Client: How does this starting minibinder sit on its target, a bacterial pleckstrin homology domain-containing protein from Microbacteriaceae?

Target: MAQITRDGSDAVVTLSVFEKVEGLLASTRFSLSNVTSVEVLDDAHEQIKGWGRDFKLAGRYVPDTTAVGTFRNGEERGITLALVHSDTPRGLRIELSGEPYSRVVIGLADPETTKAEVFDD

Binder: QSFLNAMKALYEYLEGKLNGDDDSVEEIANSPDFRFAARFWFGDDDDDEVDFEEYLEYFDDDILRFIYDTAYKILPEDGEEIEEFFDAYQ

Predicted complex (target, then binder):
Amino acid sequence: MAQITRDGSDAVVTLSVFEKVEGLLASTRFSLSNVTSVEVLDDAHEQIKGWGRDFKLAGRYVPDTTAVGTFRNGEERGITLALVHSDTPRGLRIELSGEPYSRVVIGLADPETTKAEVFDD
Amino acid sequence: QSFLNAMKALYEYLEGKLNGDDDSVEEIANSPDFRFAARFWFGDDDDDEVDFEEYLEYFDDDILRFIYDTAYKILPEDGEEIEEFFDAYQ
């Protein structure tokens, strides 16, 4: 299961081998100064579901079950890193500017604590 | 085995596409490893064929480059773990 941790001025998203293969993804990092918002999600699957039929670019998507991969960010022409599994429906939506991904949606067991530890000062 | 070979085929296809090597792209597109990759990462569920060139119409060059760079990064760093994952998964 993916984890997100703070390393100085960066956030680091560390993926399992299962997630890398399933999603065609690598572990990544982004600058905290490029974060424009962080929101706790009660249901991270709903964040992926609300777009048109062509929102998956690469990876695995099973509605309400699995969203692991690279997804289109609709009107903004950005891309979303999705790391959402059936056993962790709660998570974070992280909006970014100036990074390869414009959004990260990550399923987490304790999104409130993770938000505080990684993003709050 | 098949995930690693599929990932290599995808990597080589994307490299050919980005470099304009039409002969390599055509050869790889007809390979079994690439057809598996196209179905697994880009396809819909129980239906069969992905028209990958038509699907690429939704990718601009920046997105295509990003997916290529990601696939390229996985193979050298995680190749042994991918092989172990494949053996354990099936």
């Amino acid at each position: 299961m993916a984890q997100i941790t703070r390393d100085g001025s960066d956030a680091v998203v560390t993926l399992s081998v299962f997630e890398k293969v399933e999603g065609l993804l690598a572990s990544t990092r982004f600058s905290l100064s490029n974060v424009t918002s962080v929101e706790v999600l009660d249901d991270a699957h709903e964040q992926i579901k609300g777009w048109g039929r062509d929102f998956k670019l690469a990876g695995r998507y099973v509605p309400d079950t699995t969203a692991v991969g690279t997804f289109r960010n609709g009107e903004e022409r950005g891309i979303t890193l999705a790391l959402v599994h059936s056993d962790t429906p709660r998570g974070l939506r992280i909006e970014l500017s100036g990074e390869p991904y414009s959004r990260v949606v990550i399923g987490l067991a304790d999104p409130e604590t993770t938000k505080a530890e990684v993003f709050d000062d | 085995q098949s995930f690693l070979n599929a990932m290599k085929a995808l990597y080589e296809y994307l490299e050919g596409k980005l470099n304009g090597d039409d002969d390599s792209v055509e050869e790889i597109a007809n390979s079994p490893d690439f057809r598996f990759a196209a179905r697994f990462w880009f396809g819909d569920d129980d239906d069969d064929e992905v028209d990958f060139e038509e699907y690429l119409e939704y990718f601009d060059d920046d997105i295509l480059r990003f997916i290529y760079d990601t696939a390229y990064k996985i193979l050298p760093e995680d190749g042994e773990e991918i092989e172990e994952f494949f053996d354990a998964y099936q």

Consultant: Binder helix 5 runs along target V17, F18, V21, L24 to A26, and I79. From helix 3, binder W41 packs on target L24 and hydrogen-bonds to the backbones of V21 and G59, while binder F42 and F59 cover target L57. All structures and outcomes here are computed, not measured.

Client: Does L10F+F42S+F66Q raise, lower or preserve binding?

Consultant: It lowers predicted binding. No reliable pose emerges. Binder F42 and F66 normally cover target L57 and I79, so polar replacements plausibly strip away hydrophobic packing, though no single change is isolated.

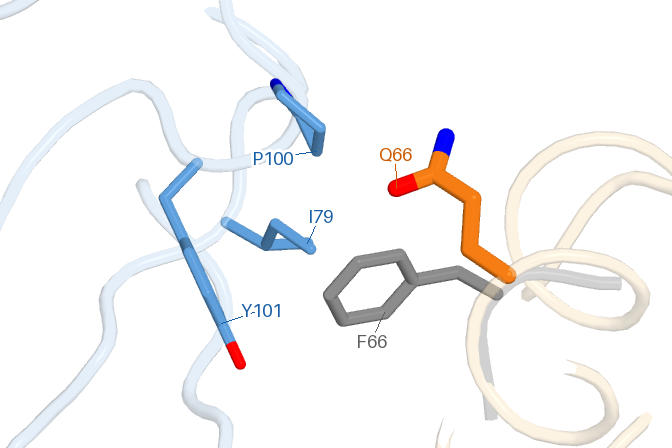
F66Q, overlaid on the reference pose near target I79, P100 and Y101, with the old side chain gray, the new orange and the target blue. These views use one predicted model apiece and draw its polar contacts as dashes; the discussion ignores those that don't recur across predictions.

Client: Tell me what L10I+Y58W does to affinity.

Consultant: Predicted affinity hardly changes. The larger ring at binder 58 packs against target R72, while I10 only grazes target L24, perhaps an even trade.

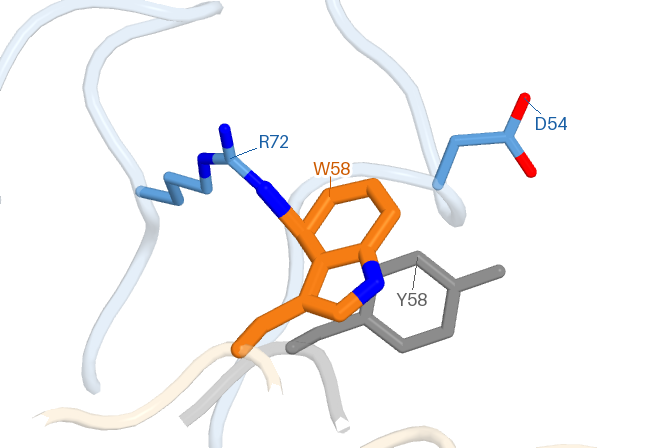
Y58W near target D54 and R72.

Client: Does W41Y+G43Q+Y55W+E81F bind more tightly than the reference?

Consultant: No, about as tightly in the model. Binder Y41, still aromatic, keeps both hydrogen bonds and the packing on target L24. Position 55 loses its bonds to the target backbone without evident net cost.

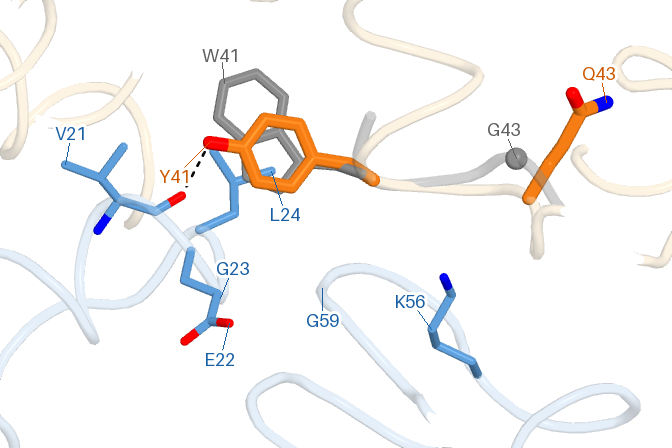
W41Y and G43Q near target V21, L24, K56 and G59.

Client: Does W41L+D45P+Y58G make the association less stable?

Consultant: Yes, it is predicted to be less stable, with no trustworthy pose. Binder D45 and Y58 have little target contact to lose, making W41's ring a suspect, although proline and glycine could also disturb the fold.

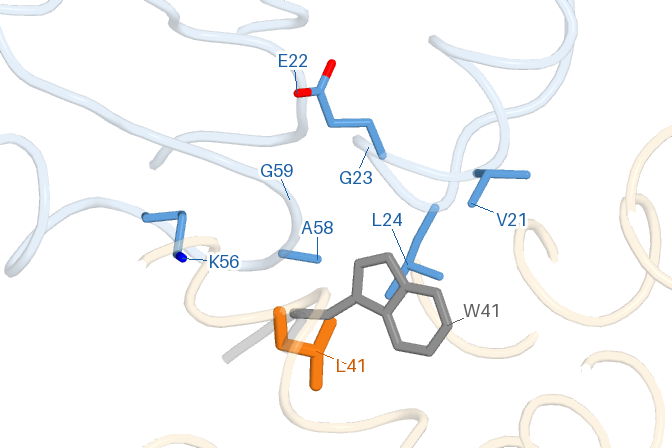
W41L near target V21, L24 and G59.

Client: Is binding raised, lowered or preserved by I63L+I74T+E81D?

Consultant: Preserved, by prediction. Binder L63 still covers target L57 and I79. The hydroxyl-bearing T74 hydrogen-bonds to target L25's backbone, possibly offsetting the lost salt bridge between binder D78 and target K20.

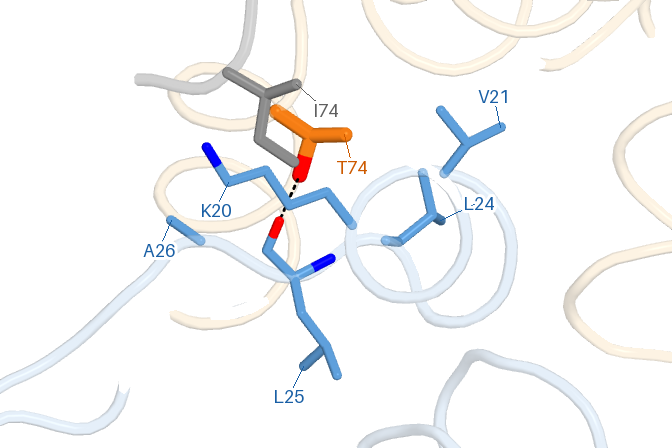
I74T near target K20, V21 and L25.

Client: What does F40Q+Y55V+F59Y+T70N do to affinity?

Consultant: It raises predicted affinity, so this variant becomes the reference. Binder Y59 keeps its ring on target L57 and adds a hydrogen bond to that residue's backbone, which V55 no longer reaches. Binder Q40 barely contacts the target, and N70 stays on target L25. The new bond may help, but four replacements share the result.

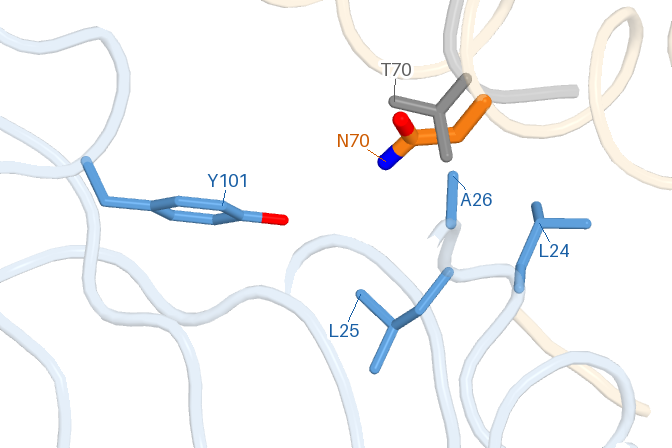
T70N near target L24, L25, A26 and Y101.

Client: Is F42L+D44Y+Y59L a tighter binder than this reference?

Consultant: No, it is predicted to be far weaker, without a dependable pose. Two binder rings over target L57 disappear, along with Y59's hydrogen-bonding hydroxyl. Leucines may be too small to compensate.

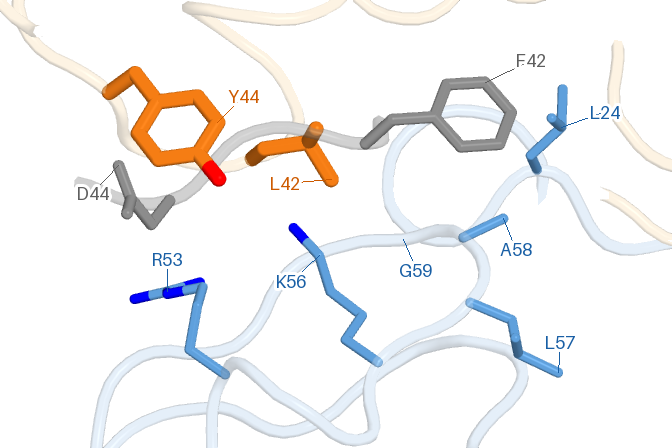
F42L and D44Y, overlaid on the reference pose near target L24, R53, L57 and A58.

Client: Does Q40Y+Y58G destabilize the association?

Consultant: No, computed stability is about the same. Binder Y40 gains packing on target R60, while position 58 loses contact with target R72. Glycine is tolerated here, making it a less likely culprit in the earlier W41L variant.

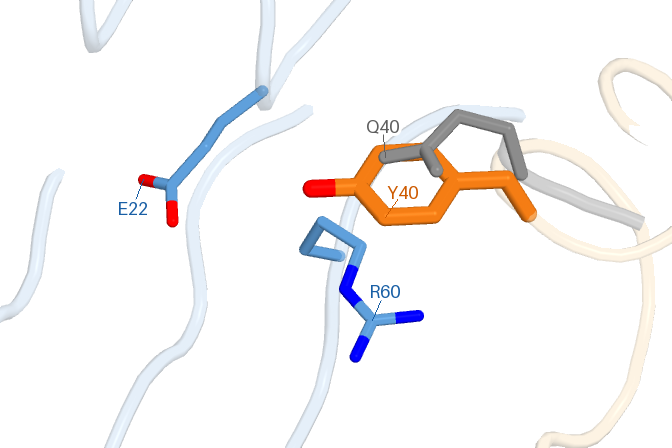
Q40Y near target E22 and R60.

Client: Indicate whether D23P+N30E+Y59L+F66M raises, lowers or preserves binding.

Consultant: It lowers predicted binding sharply, leaving no credible pose. Y59L recurs, again removing a ring and hydrogen bond from target L57. However, binder 66 also changes beside target I79, and proline could disrupt binder helix 2, away from the interface.

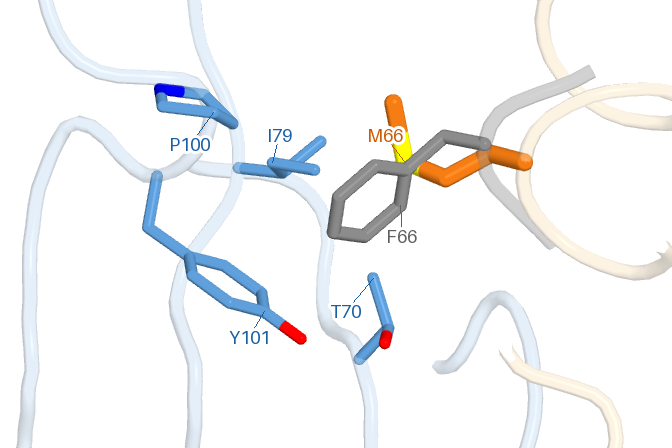
F66M, overlaid on the reference pose near target I79, P100 and Y101.

Client: How does I67F+I74V+E81W affect affinity?

Consultant: Predicted affinity falls steeply, and the pose is uncertain. Binder 74 shrinks where it meets target K20, L24 and L25, while bulky rings at 67 and 81 might crowd helix 5's fit.

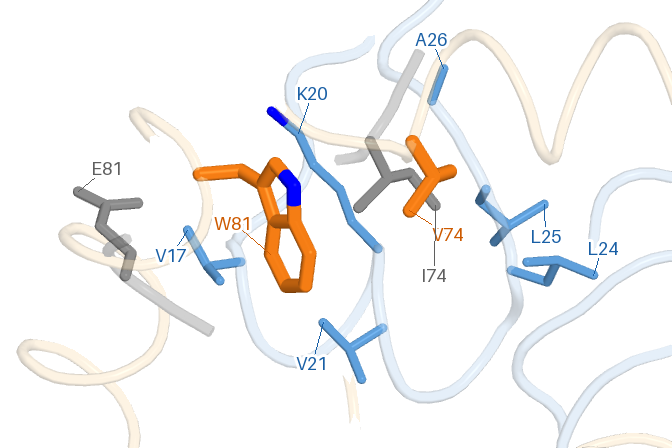
I74V and E81W near target V17, K20, L24 and L25.

Client: Does Q40Y+F66M+A71V bind more tightly?

Consultant: Yes, more tightly in the model, and it becomes the reference. Binder Y40 packs on target R60 and bonds to it through the backbone. Flexible, hydrophobic M66 retains target I79 and Y101, so F66M is not inherently harmful. Binder V71 only brushes target L24. Since Q40Y also appears in a neutral variant, the credit stays shared.

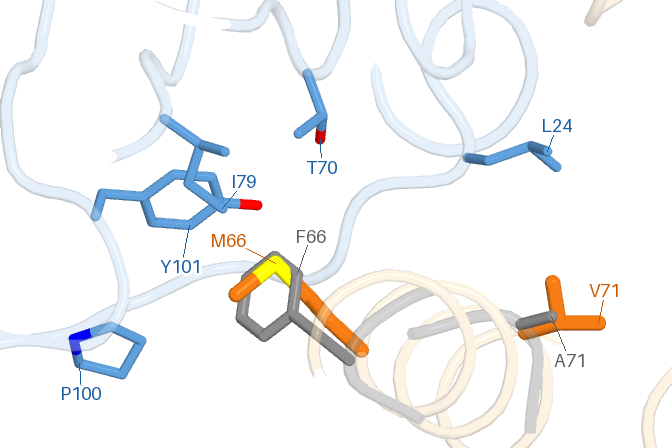
F66M and A71V near target L24, I79 and Y101.

Client: Is the association less stable with W41E+I67S+V71I?

Consultant: Yes, much less stable by prediction. Binder E41 keeps the backbone bond to target G59 but loses its packing there and the bond to V21. Binder S67 lets go of target A58. A charge and a hydroxyl probably suit this nonpolar patch poorly, despite binder I71 reaching target L24.

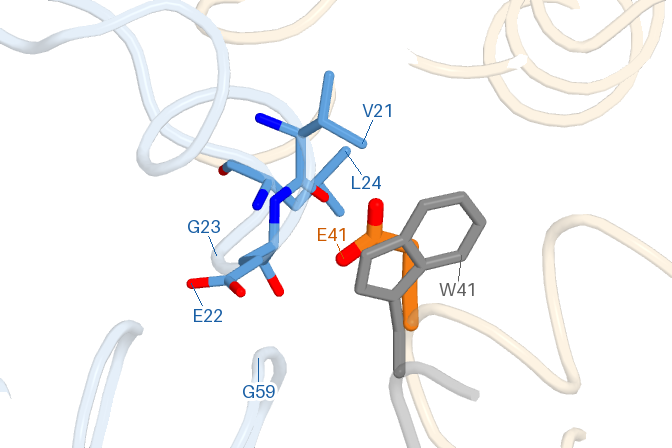
W41E near target V21, L24 and G59.

Client: Does Y40E+W41R+I63V+I82M raise, lower or preserve binding?

Consultant: It greatly lowers modelled binding. Binder R41 keeps both hydrogen bonds and gains a salt bridge with target E22, but binder 40, 63 and 82 lose packing on target R60, I79 and V21, respectively. New charge pairs apparently cannot repay those losses.

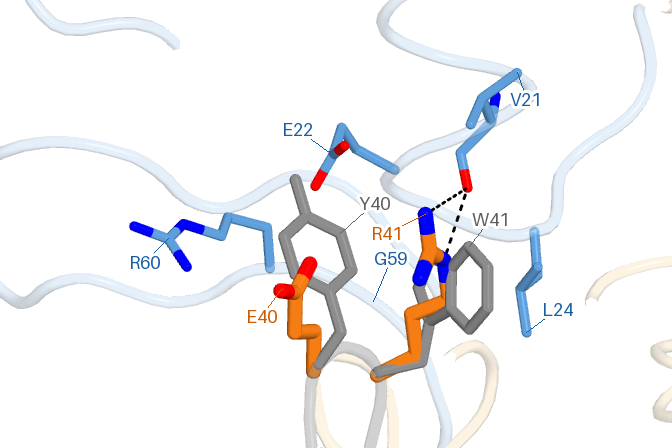
W41R and Y40E near target V21, E22, G59 and R60.

Client: Tell me what M7I+Y59F+N70Q+I74V does to affinity.

Consultant: It lowers predicted affinity. Lacking the hydroxyl, binder F59 loses its bond to target L57. Binder I7 leaves target V21, and V74 leaves target K20 and L24. Binder Q70's new hydrogen bonds to target A26 and Y101 seem insufficient compensation.

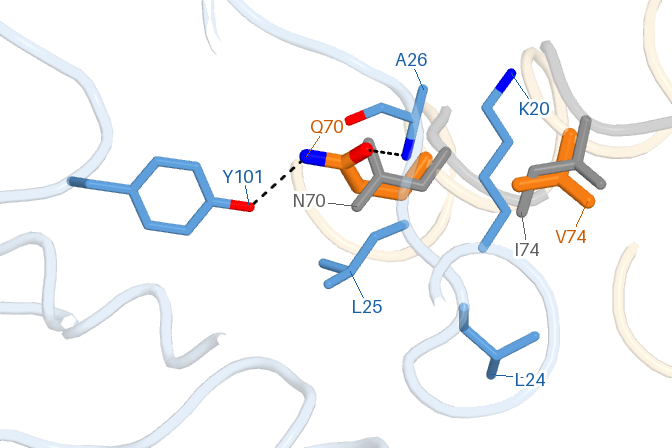
N70Q and I74V near target K20, L24, A26 and Y101.

Client: Does P76V+F85Y bind more tightly than the reference?

Consultant: Yes, far more tightly by prediction, making it the new reference. Binder Y85 packs on target V17, where F85 only grazed F18. Binder V76 makes no lasting target contact, but removing proline may regularize helix 5, whose N70 and V71 now pack on target L24. Neither replacement is tested alone.

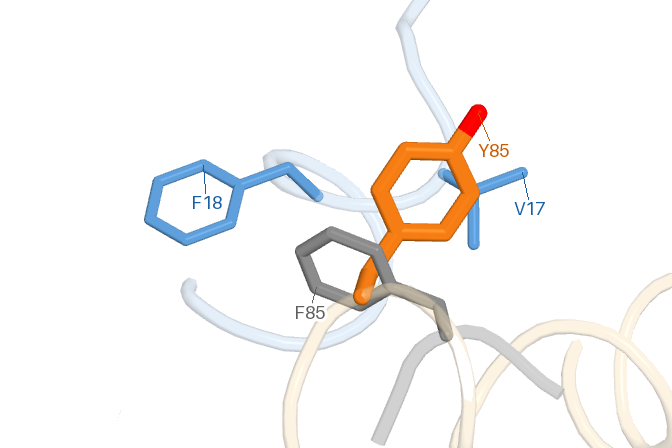
F85Y near target V17 and F18.

Client: Does W41I+D45F+I67T+I82W make the association less stable?

Consultant: Yes, computed stability drops heavily. Binder I41 still touches target L24 but loses both hydrogen bonds, and neighboring Y40 releases target R60. Binder T67 leaves target A58, and bulky W82 barely meets target V21. The ring at 41 may help position helix 3.

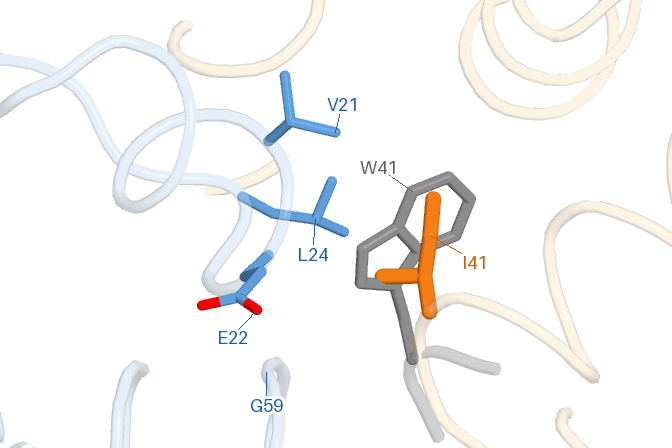
W41I near target V21, L24 and G59.

Client: Which design is best overall?

Consultant: The P76V+F85Y variant, with a confidently modelled interface and far better predicted binding than the start. Altogether it carries F40Y+Y55V+F59Y+F66M+T70N+A71V+P76V+F85Y.

Final sequence: QSFLNAMKALYEYLEGKLNGDDDSVEEIANSPDFRFAARYWFGDDDDDEVDFEEVLEYYDDDILRMIYDNVYKILVEDGEEIEEYFDAYQ

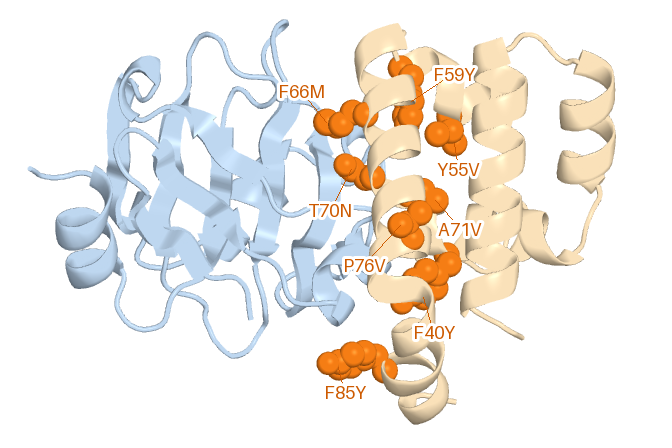
The final complex, with the target pale blue, the binder pale orange and side chains that differ from the start as orange spheres.

Client: What does this target want from a binder?

Consultant: The predictions favor hydrophobic coverage of target V21, L24, L57 and I79, supported by hydrogen bonds to the target backbone. On the binder, that means tryptophan or tyrosine at 41, phenylalanine at 42 and tyrosine at 59. Binder 63 accepts isoleucine or leucine, 66 phenylalanine or methionine, and 74 isoleucine or threonine, while 67 and 82 fare best as isoleucine. The best combination adds Y40 against target R60, Y85 against target V17, and valine instead of proline at binder 76.

Because replacements come in groups, the cautions are inferences: avoid nonaromatic residues at binder 41, leucine at 59, valine at 74, and trading nonpolar packing for extra charge pairs.